Side-chain replacements in a nanobody against ThiS

The target is the sulfur carrier protein ThiS from Campylobacterales.

Target sequence: MQIFINGQAQEVSAPNIDSLIQTLGIEKRVCAVALNEQVVKKEEWGNTPLHENDRLECLQFMGGG

Starting nanobody, numbered sequentially along the chain: QVQLVESGGGLVQAGGSLRLSCTASGRIPDDYVVAWFRQAPGKERDRVSAIAWGSGGTWYHDSVKGRFTISRDNAKNTVYLQMNSLKPEDTAVYYCAAGRLEKWYDEEEYAYWGQGTQVTVSS

Folding the sequences together gives this model.
Amino acid sequence: MQIFINGQAQEVSAPNIDSLIQTLGIEKRVCAVALNEQVVKKEEWGNTPLHENDRLECLQFMGGG
Amino acid sequence: QVQLVESGGGLVQAGGSLRLSCTASGRIPDDYVVAWFRQAPGKERDRVSAIAWGSGGTWYHDSVKGRFTISRDNAKNTVYLQMNSLKPEDTAVYYCAAGRLEKWYDEEEYAYWGQGTQVTVSS
Repeated sequence: MQIFINGQAQEVSAPNIDSLIQTLGIEKRVCAVALNEQVVKKEEWGNTPLHENDRLECLQFMGGG
Repeated sequence: QVQLVESGGGLVQAGGSLRLSCTASGRIPDDYVVAWFRQAPGKERDRVSAIAWGSGGTWYHDSVKGRFTISRDNAKNTVYLQMNSLKPEDTAVYYCAAGRLEKWYDEEEYAYWGQGTQVTVSS
């Protein structure tokens, strides 16, 4: 399915936010997440499903602060 | 309790650059986010960029990605917004705001706001 991560379209097969973040290898860099303009706390990532054309916004550490 | 003061706004030609600063009068808690918002005349206020104060994680709105860079200096209690390749549509009053990181996407949850600095980009 296609989703948008910080505005960039990506093809993903992850069923939820937690699986996506682990598949992308960014778990240690992500500080906060909003899905479709709603903040999703880390403890809810595994319970938050992803759908086609979802928009995920991440505050993430990009090396150097 | 925390006061934010923006500076660095001004008039520039399209393609030009400006660096905005946002200095806090008190300590920003490590679990806070500092964000830049902007509001053009007759428009709603939009989120431009954000930085997690403790970790340094960043976020950018698509319209400024690749042109604007947010950074922080924890020792100076200051957040910067380097704005490059400016366009007339970037003309707005820019506000610095701080709030809890866990509410970072909710504008109404930002507890502290600066008074704003005008950025005008002429064509």

All structures and outcomes here are computational predictions, untested by experiment.

Trial 1. The starting nanobody, our first template, receives I51->L/W104->F. In CDR2, I51 only grazes the target's L59, while W104 in CDR3 rests on the target's A32, V33, A34, V39, E57 and L59. Predicted engagement of the target wanes sharply. The variant has no reliable pose, so its contacts cannot be read. A smaller ring probably covers this largely hydrophobic patch less well, although the two replacements cannot be judged separately.

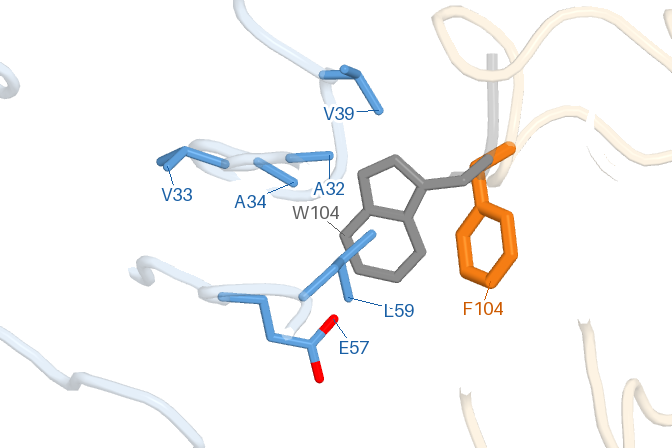
W104->F beside the target's A32, V33, A34, V39, E57 and L59, with the old side chain gray, the new one orange and target residues blue. Here and below, any dashes link polar atoms that lie close in one sampled model; only those that persist from model to model count as bonds in the text.

Trial 2. The replacements are S55->A/L101->W. S55 in CDR2 brushes the target's C31 and F61, and L101 in CDR3 leans on its A32. The variant is predicted to engage the target less strongly than the template does. The model cannot place it with confidence. Tryptophan may be too bulky for the space beside A32, but the loss of the serine hydroxyl could also matter.

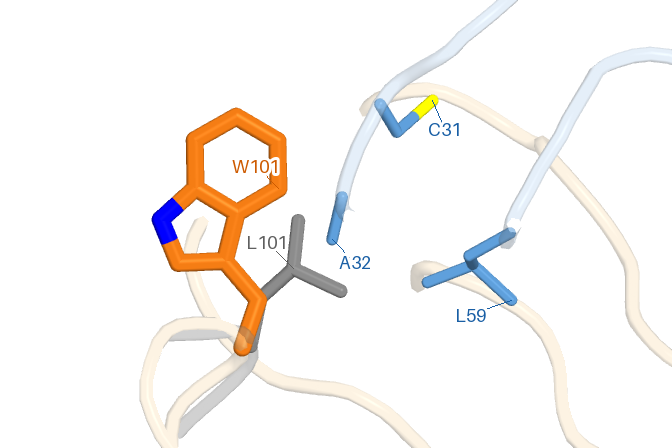
L101->W near the target's C31, A32 and L59.

Trial 3. Next comes G57->S/Y105->M. The binder's G57, in CDR2, lies lightly against the target's C31, L59, Q60 and F61, while Y105 in CDR3 packs against the target's A34, E37 and E57. The variant's predicted affinity decreases. No dependable pose emerges. Flexible methionine may be a poor substitute for a flat ring with a polar group between two glutamates, though the added serine may share the blame.

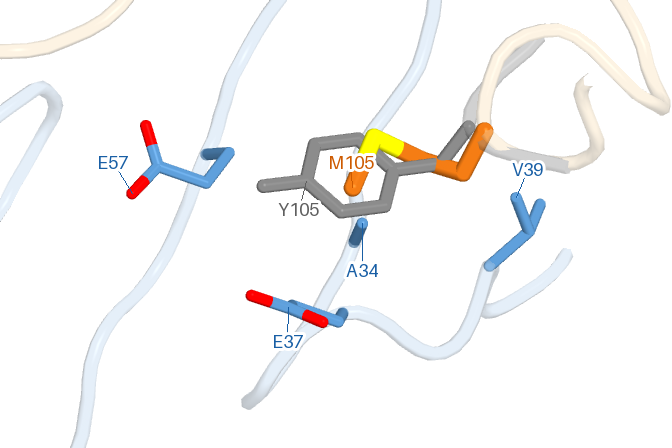
Y105->M near the target's A34, E37, V39 and E57.

Trial 4. G57->Y/T58->S alters two neighbors in CDR2. G57 has only its faint contacts, and T58 forms a backbone-to-backbone hydrogen bond with the target's Q60. Predicted engagement persists essentially unchanged, and the template is kept. The new tyrosine bonds to the backbone of the target's K28 and lies against R29, V30, C31, L59, Q60 and F61. S58 keeps the bond to Q60, which needs no particular side chain. The binder's A52 loses its contact with the target's C31, which may offset the gains. A longer set of contacts need not mean a better design.

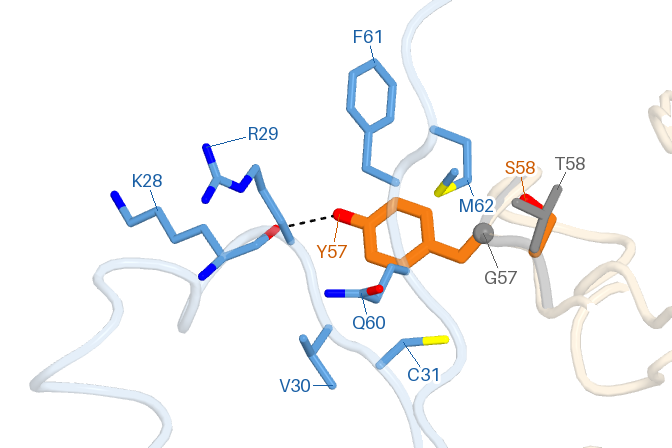
G57->Y/T58->S near the target's K28, R29, V30, C31, Q60 and F61.

Trial 5. This trial makes W59->D/W104->Y. W59 in CDR2 hydrogen-bonds to the target's E57 and packs along E57, C58 and L59, and W104 covers the patch around the target's A32 to A34. The variant is expected to engage the target far less strongly than the template does. Its placement is uncertain. Aspartate would put a negative charge near the target's E57, and tyrosine would bring a hydroxyl onto a mostly nonpolar surface, so either could be responsible.

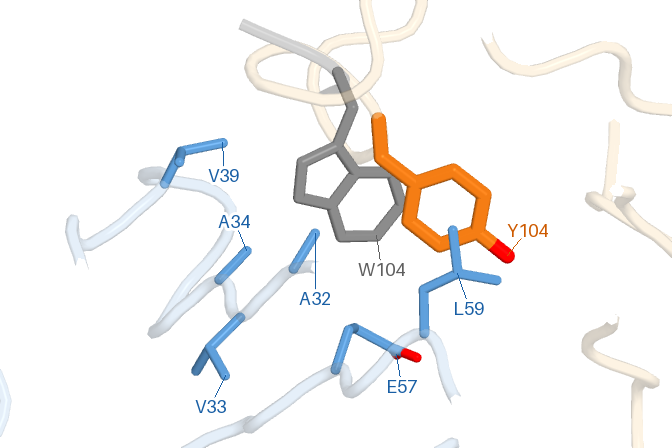
W104->Y beside the target's A32, V33, A34, V39, E57 and L59.

Trial 6. The pair is G54->S/Y105->P. G54 in CDR2 has no lasting contact with the target, whereas Y105 sits against its A34, E37 and E57. Predicted affinity decreases greatly. The model settles on no convincing pose. Proline removes the aromatic ring and restricts the backbone directly beside W104, which could distort CDR3. Replacing the glycine might also strain CDR2.

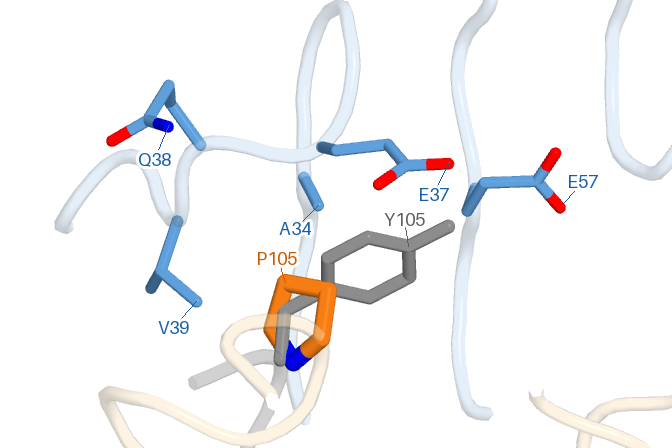
Y105->P near the target's A34, E37, Q38, V39 and E57.

Trial 7. W59->N is made alone, removing the ring that lies along the target's E57, C58 and L59 and bonds to E57. Modelled engagement persists at about the same level, so the template stays. Asparagine hydrogen-bonds to the target's N6, E57 and C58 backbone, and still touches L59. These polar contacts apparently make up for the lost packing, which suggests that this position does not need a large ring.

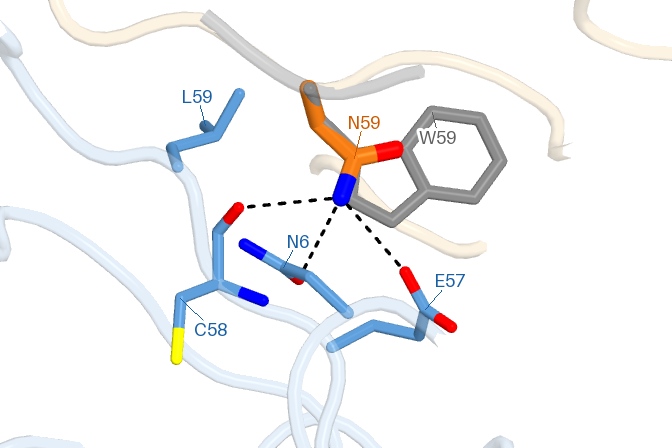
W59->N with the target's N6, E57, C58 and L59.

Trial 8. T58->Y/W59->Y changes both the residue whose backbone pairs with the target's Q60 and the tryptophan that bonds to the target's E57. The variant is predicted to engage the target less strongly than the template does. There is no trustworthy pose to inspect. Since serine at 58 and asparagine at 59 are tolerated, the two tyrosines may fit poorly along this strand or misplace their hydrogen-bonding groups.

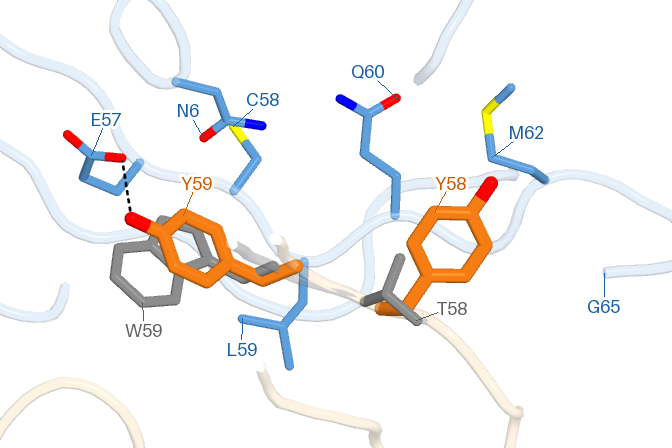
T58->Y/W59->Y near the target's N6, E57, C58, L59, Q60 and M62.

Trial 9. The single replacement I51->M concerns a CDR2 residue that scarcely reaches the target's L59. Predicted affinity is roughly maintained, and the replacement is not carried forward. Methionine makes the same marginal contact, so this position probably contributes little directly. That tolerance also points toward W104->F as the likelier cause of the loss in trial 1.

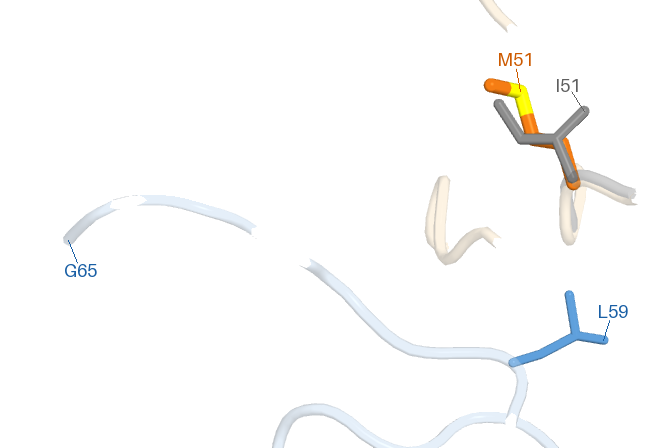
I51->M near the target's L59 and G65.

Trial 10. W104->M/Y105->V exchanges the adjacent CDR3 rings, which together cover the target's A32 to A34, E37, V39, E57 and L59. Predicted engagement wanes markedly. The variant cannot be positioned reliably. Both new side chains are hydrophobic, so greasiness alone seems insufficient, and the breadth and rigidity of the rings probably count.

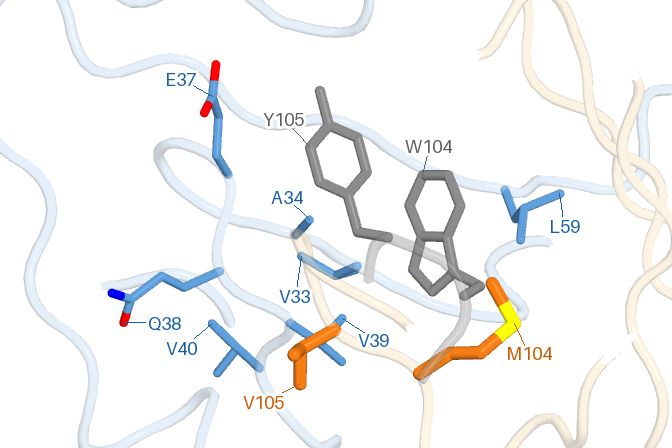
W104->M/Y105->V, laid onto the earlier design's pose, near the target's V33, A34, E37, V39 and L59.

Trial 11. W104->K changes only the tryptophan that spans the target's A32, V33, A34, V39, E57 and L59. The variant is computed to engage the target far less strongly than the template does. No credible pose is found, and this time the loss belongs to position 104 alone. Lysine might seem a partner for the target's E57, but a thin, charged chain probably cannot replace a broad ring on so nonpolar a surface.

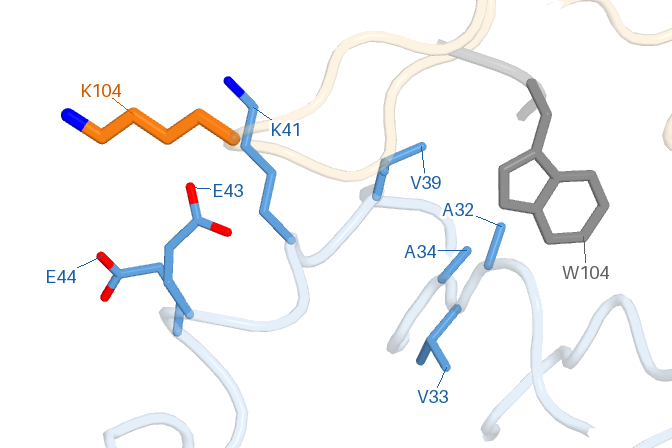
W104->K, laid onto the earlier design's pose, near the target's A32, V33, A34, V39 and K41.

Trial 12. The replacements are K103->I/W104->Y, both in CDR3. K103 just skims the target's V39, and W104 covers the adjoining hydrophobic patch. Expected affinity decreases steeply. The pose is again unresolved. W104->Y now appears in two large losses with different partners, which suggests, without isolating it, that tyrosine cannot stand in for this tryptophan.

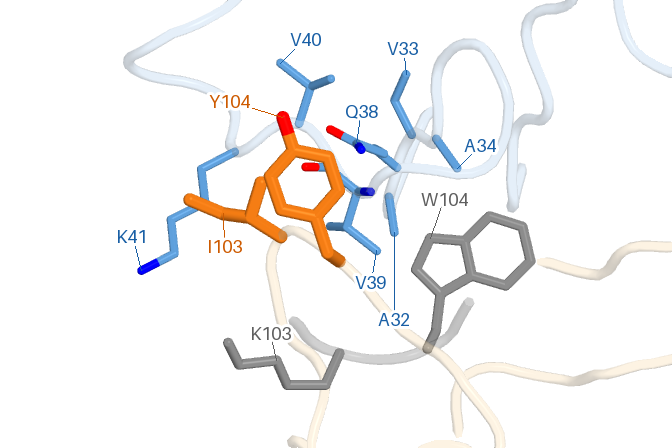
K103->I/W104->Y, laid onto the earlier design's pose, near the target's A32, V33, A34, V39 and K41.

Trial 13. G56->R/K103->Y changes one residue in each loop. G56 in CDR2 hardly touches the target's F61, and K103 hardly touches its V39. Predicted engagement intensifies, and the variant becomes the template. R56 packs against the target's F61, and Y103 against its K41. The binder's W104 also gains a hydrogen bond to the target's V33 backbone, and Y105 gains one to E37. Arginine is well suited to lying on an aromatic ring, and removing K103 may relieve repulsion from the target's K41, but neither replacement can be credited alone.

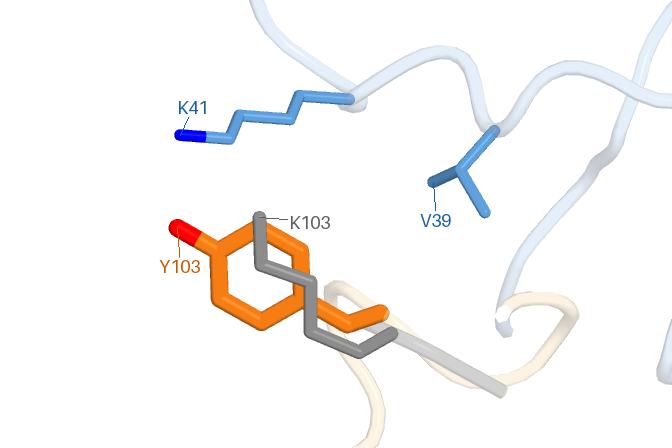
K103->Y with the target's V39 and K41.

Trial 14. W104->I is made on the new template, where the tryptophan rests on the target's A32, V33, A34, E57 and L59 and bonds to the V33 backbone. The variant is predicted to engage the target much less strongly than the template does. It yields no secure pose. Isoleucine is nonpolar but has neither the broad face nor the ring NH of tryptophan. Together, the replacements at 104 suggest that the size and shape of the indole ring are what this patch requires.

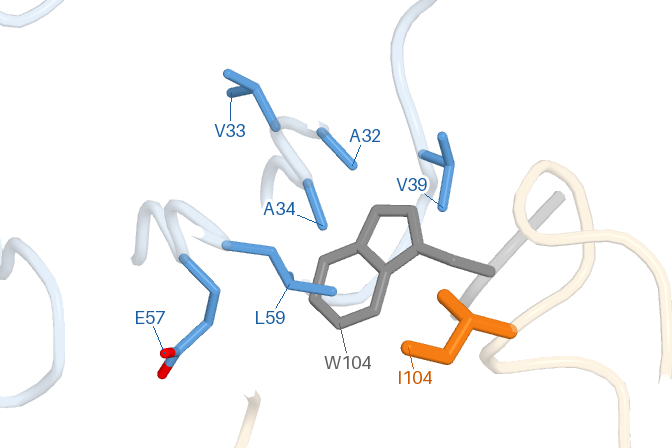
W104->I beside the target's A32, V33, A34, V39, E57 and L59.

Trial 15. Y105->W/D106->Y alters two CDR3 neighbors. Y105 packs against the target's A34, E37 and E57 and hydrogen-bonds to E37, while D106 only brushes the target's V39. Predicted affinity increases, and both replacements enter the template. W105 preserves the tyrosine's contacts, including the bond. Y106 settles on the target's Q38 and V39 and bonds to the V39 backbone, although the binder's Y103 loses its packing on K41. The new contacts point to position 106, where a negative charge near the target's E37 also disappears, but this trial cannot divide the credit.

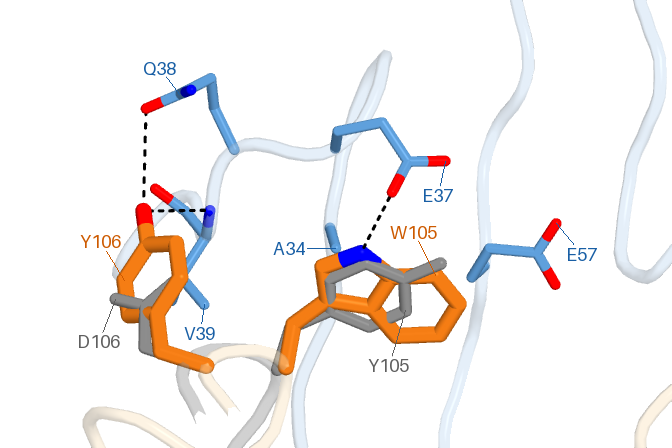
Y105->W/D106->Y with the target's A34, E37, Q38, V39 and E57.

Trial 16. A50->G/G57->I changes two small CDR2 residues. A50 is barely in reach of the target's L59, and G57 skims the target's C31, L59, Q60 and F61. Modelled engagement wanes sharply. G50 still grazes L59, and I57 packs against the target's R29, C31, L59 and Q60. The binder's D62 gains a bond to the target's Q8, and L101 reaches C31 as A52 loses it. These contacts do not explain the drop. Glycine at 50 may loosen the loop's support, or branched isoleucine may strain a backbone that accepted tyrosine.

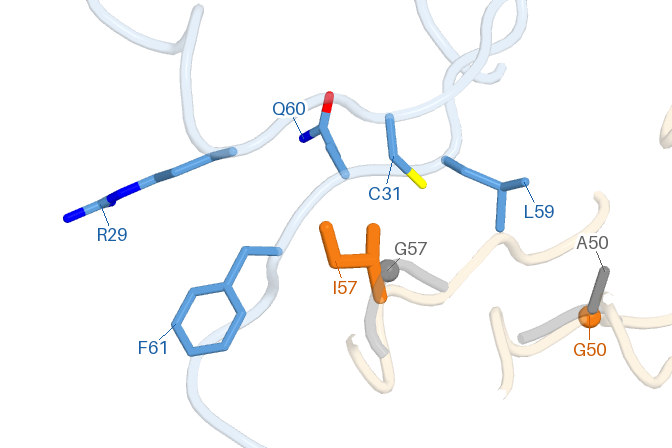
A50->G/G57->I near the target's R29, C31, L59, Q60 and F61.

Trial 17. S55->H is made alone, at the CDR2 serine that lightly touches the target's C31 and F61. The variant is predicted to engage the target more strongly than the template does, and it becomes the new template. H55 packs against the target's C31, while the binder's A52 loses that contact. T58 gains another hydrogen bond to the target's Q60 backbone. The histidine ring probably fills space that serine leaves open and helps seat the loop.

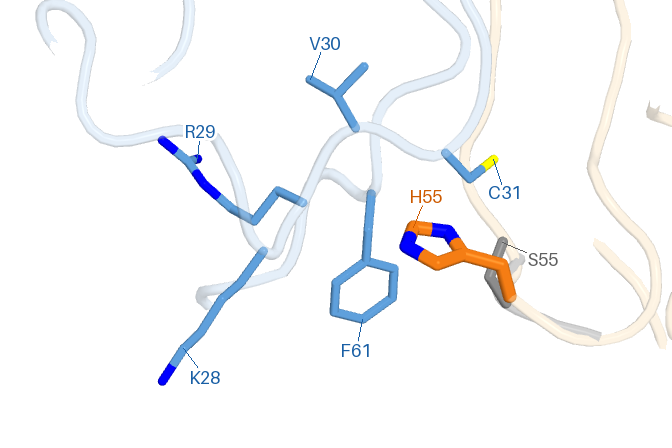
S55->H near the target's K28, R29, V30, C31 and F61.

Trial 18. Y106->L replaces the tyrosine that lies on the target's Q38 and V39 and bonds to the V39 backbone. Predicted affinity decreases, so the tyrosine stays. Leucine keeps only the packing on V39. The binder's Y103 now packs on and bonds to the target's K41, and W104 bonds to the V33 backbone, but this evidently does not compensate. Tyrosine's wider ring and its hydroxyl both seem useful here.

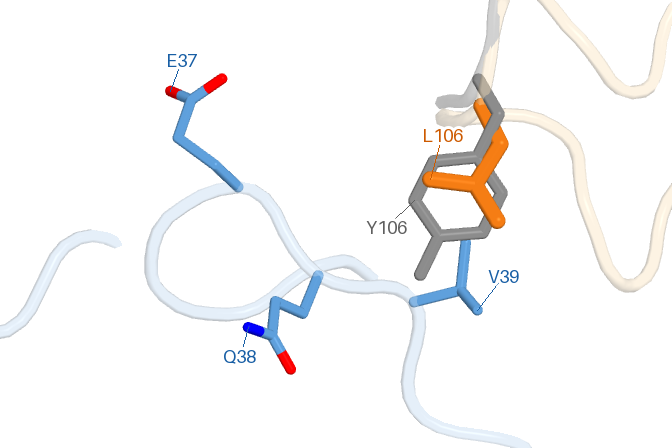
Y106->L with the target's E37, Q38 and V39.

The best design is the template from trial 17, carrying S55->H/G56->R/K103->Y/Y105->W/D106->Y. Its interface is modelled with confidence, and it is predicted to bind far better than the starting nanobody.

Final sequence: QVQLVESGGGLVQAGGSLRLSCTASGRIPDDYVVAWFRQAPGKERDRVSAIAWGHRGTWYHDSVKGRFTISRDNAKNTVYLQMNSLKPEDTAVYYCAAGRLEYWWYEEEYAYWGQGTQVTVSS

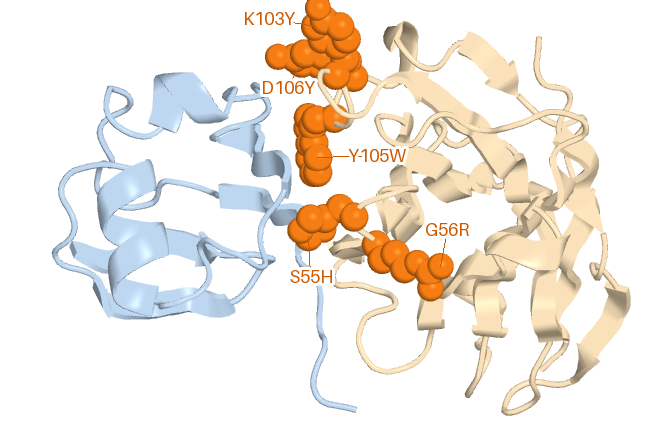
The final complex, with the target pale blue, the binder pale orange and the side chains that differ from the start as orange spheres.

The predictions favor a binder that covers the target's strands with aromatic side chains from CDR3. Foremost is tryptophan at 104, on the target's A32, V33, A34, E57 and L59. Position 105 appears to want a ring that can hydrogen-bond to the target's E37, and 106 favors tyrosine against Q38 and V39. Nearby in the final model, the binder's L101 touches the target's C31 and A32, and E102 forms a salt bridge with K41. Y103 arrives in a favorable pair but keeps no steady contact.

In CDR2, the predictions favor histidine at 55 on the target's C31, arginine at 56 on F61, and backbone pairing between position 58 and the target's Q60. Position 59 accepts tryptophan or asparagine, each bonding to the target's E57. The framework's D62 and K65 add contacts with the target's G7 and N6.

The predictions argue most firmly against replacing W104, since every variant that does so fares far worse. They also disfavor leucine at 106 and, on evidence from paired replacements only, nonaromatic residues at 105, aspartate at 59, tyrosines at both 58 and 59, tryptophan at 101, and glycine at 50 combined with isoleucine at 57. The predicted gains all come in variants that enlarge lightly touching residues at the rim while keeping the central tryptophan.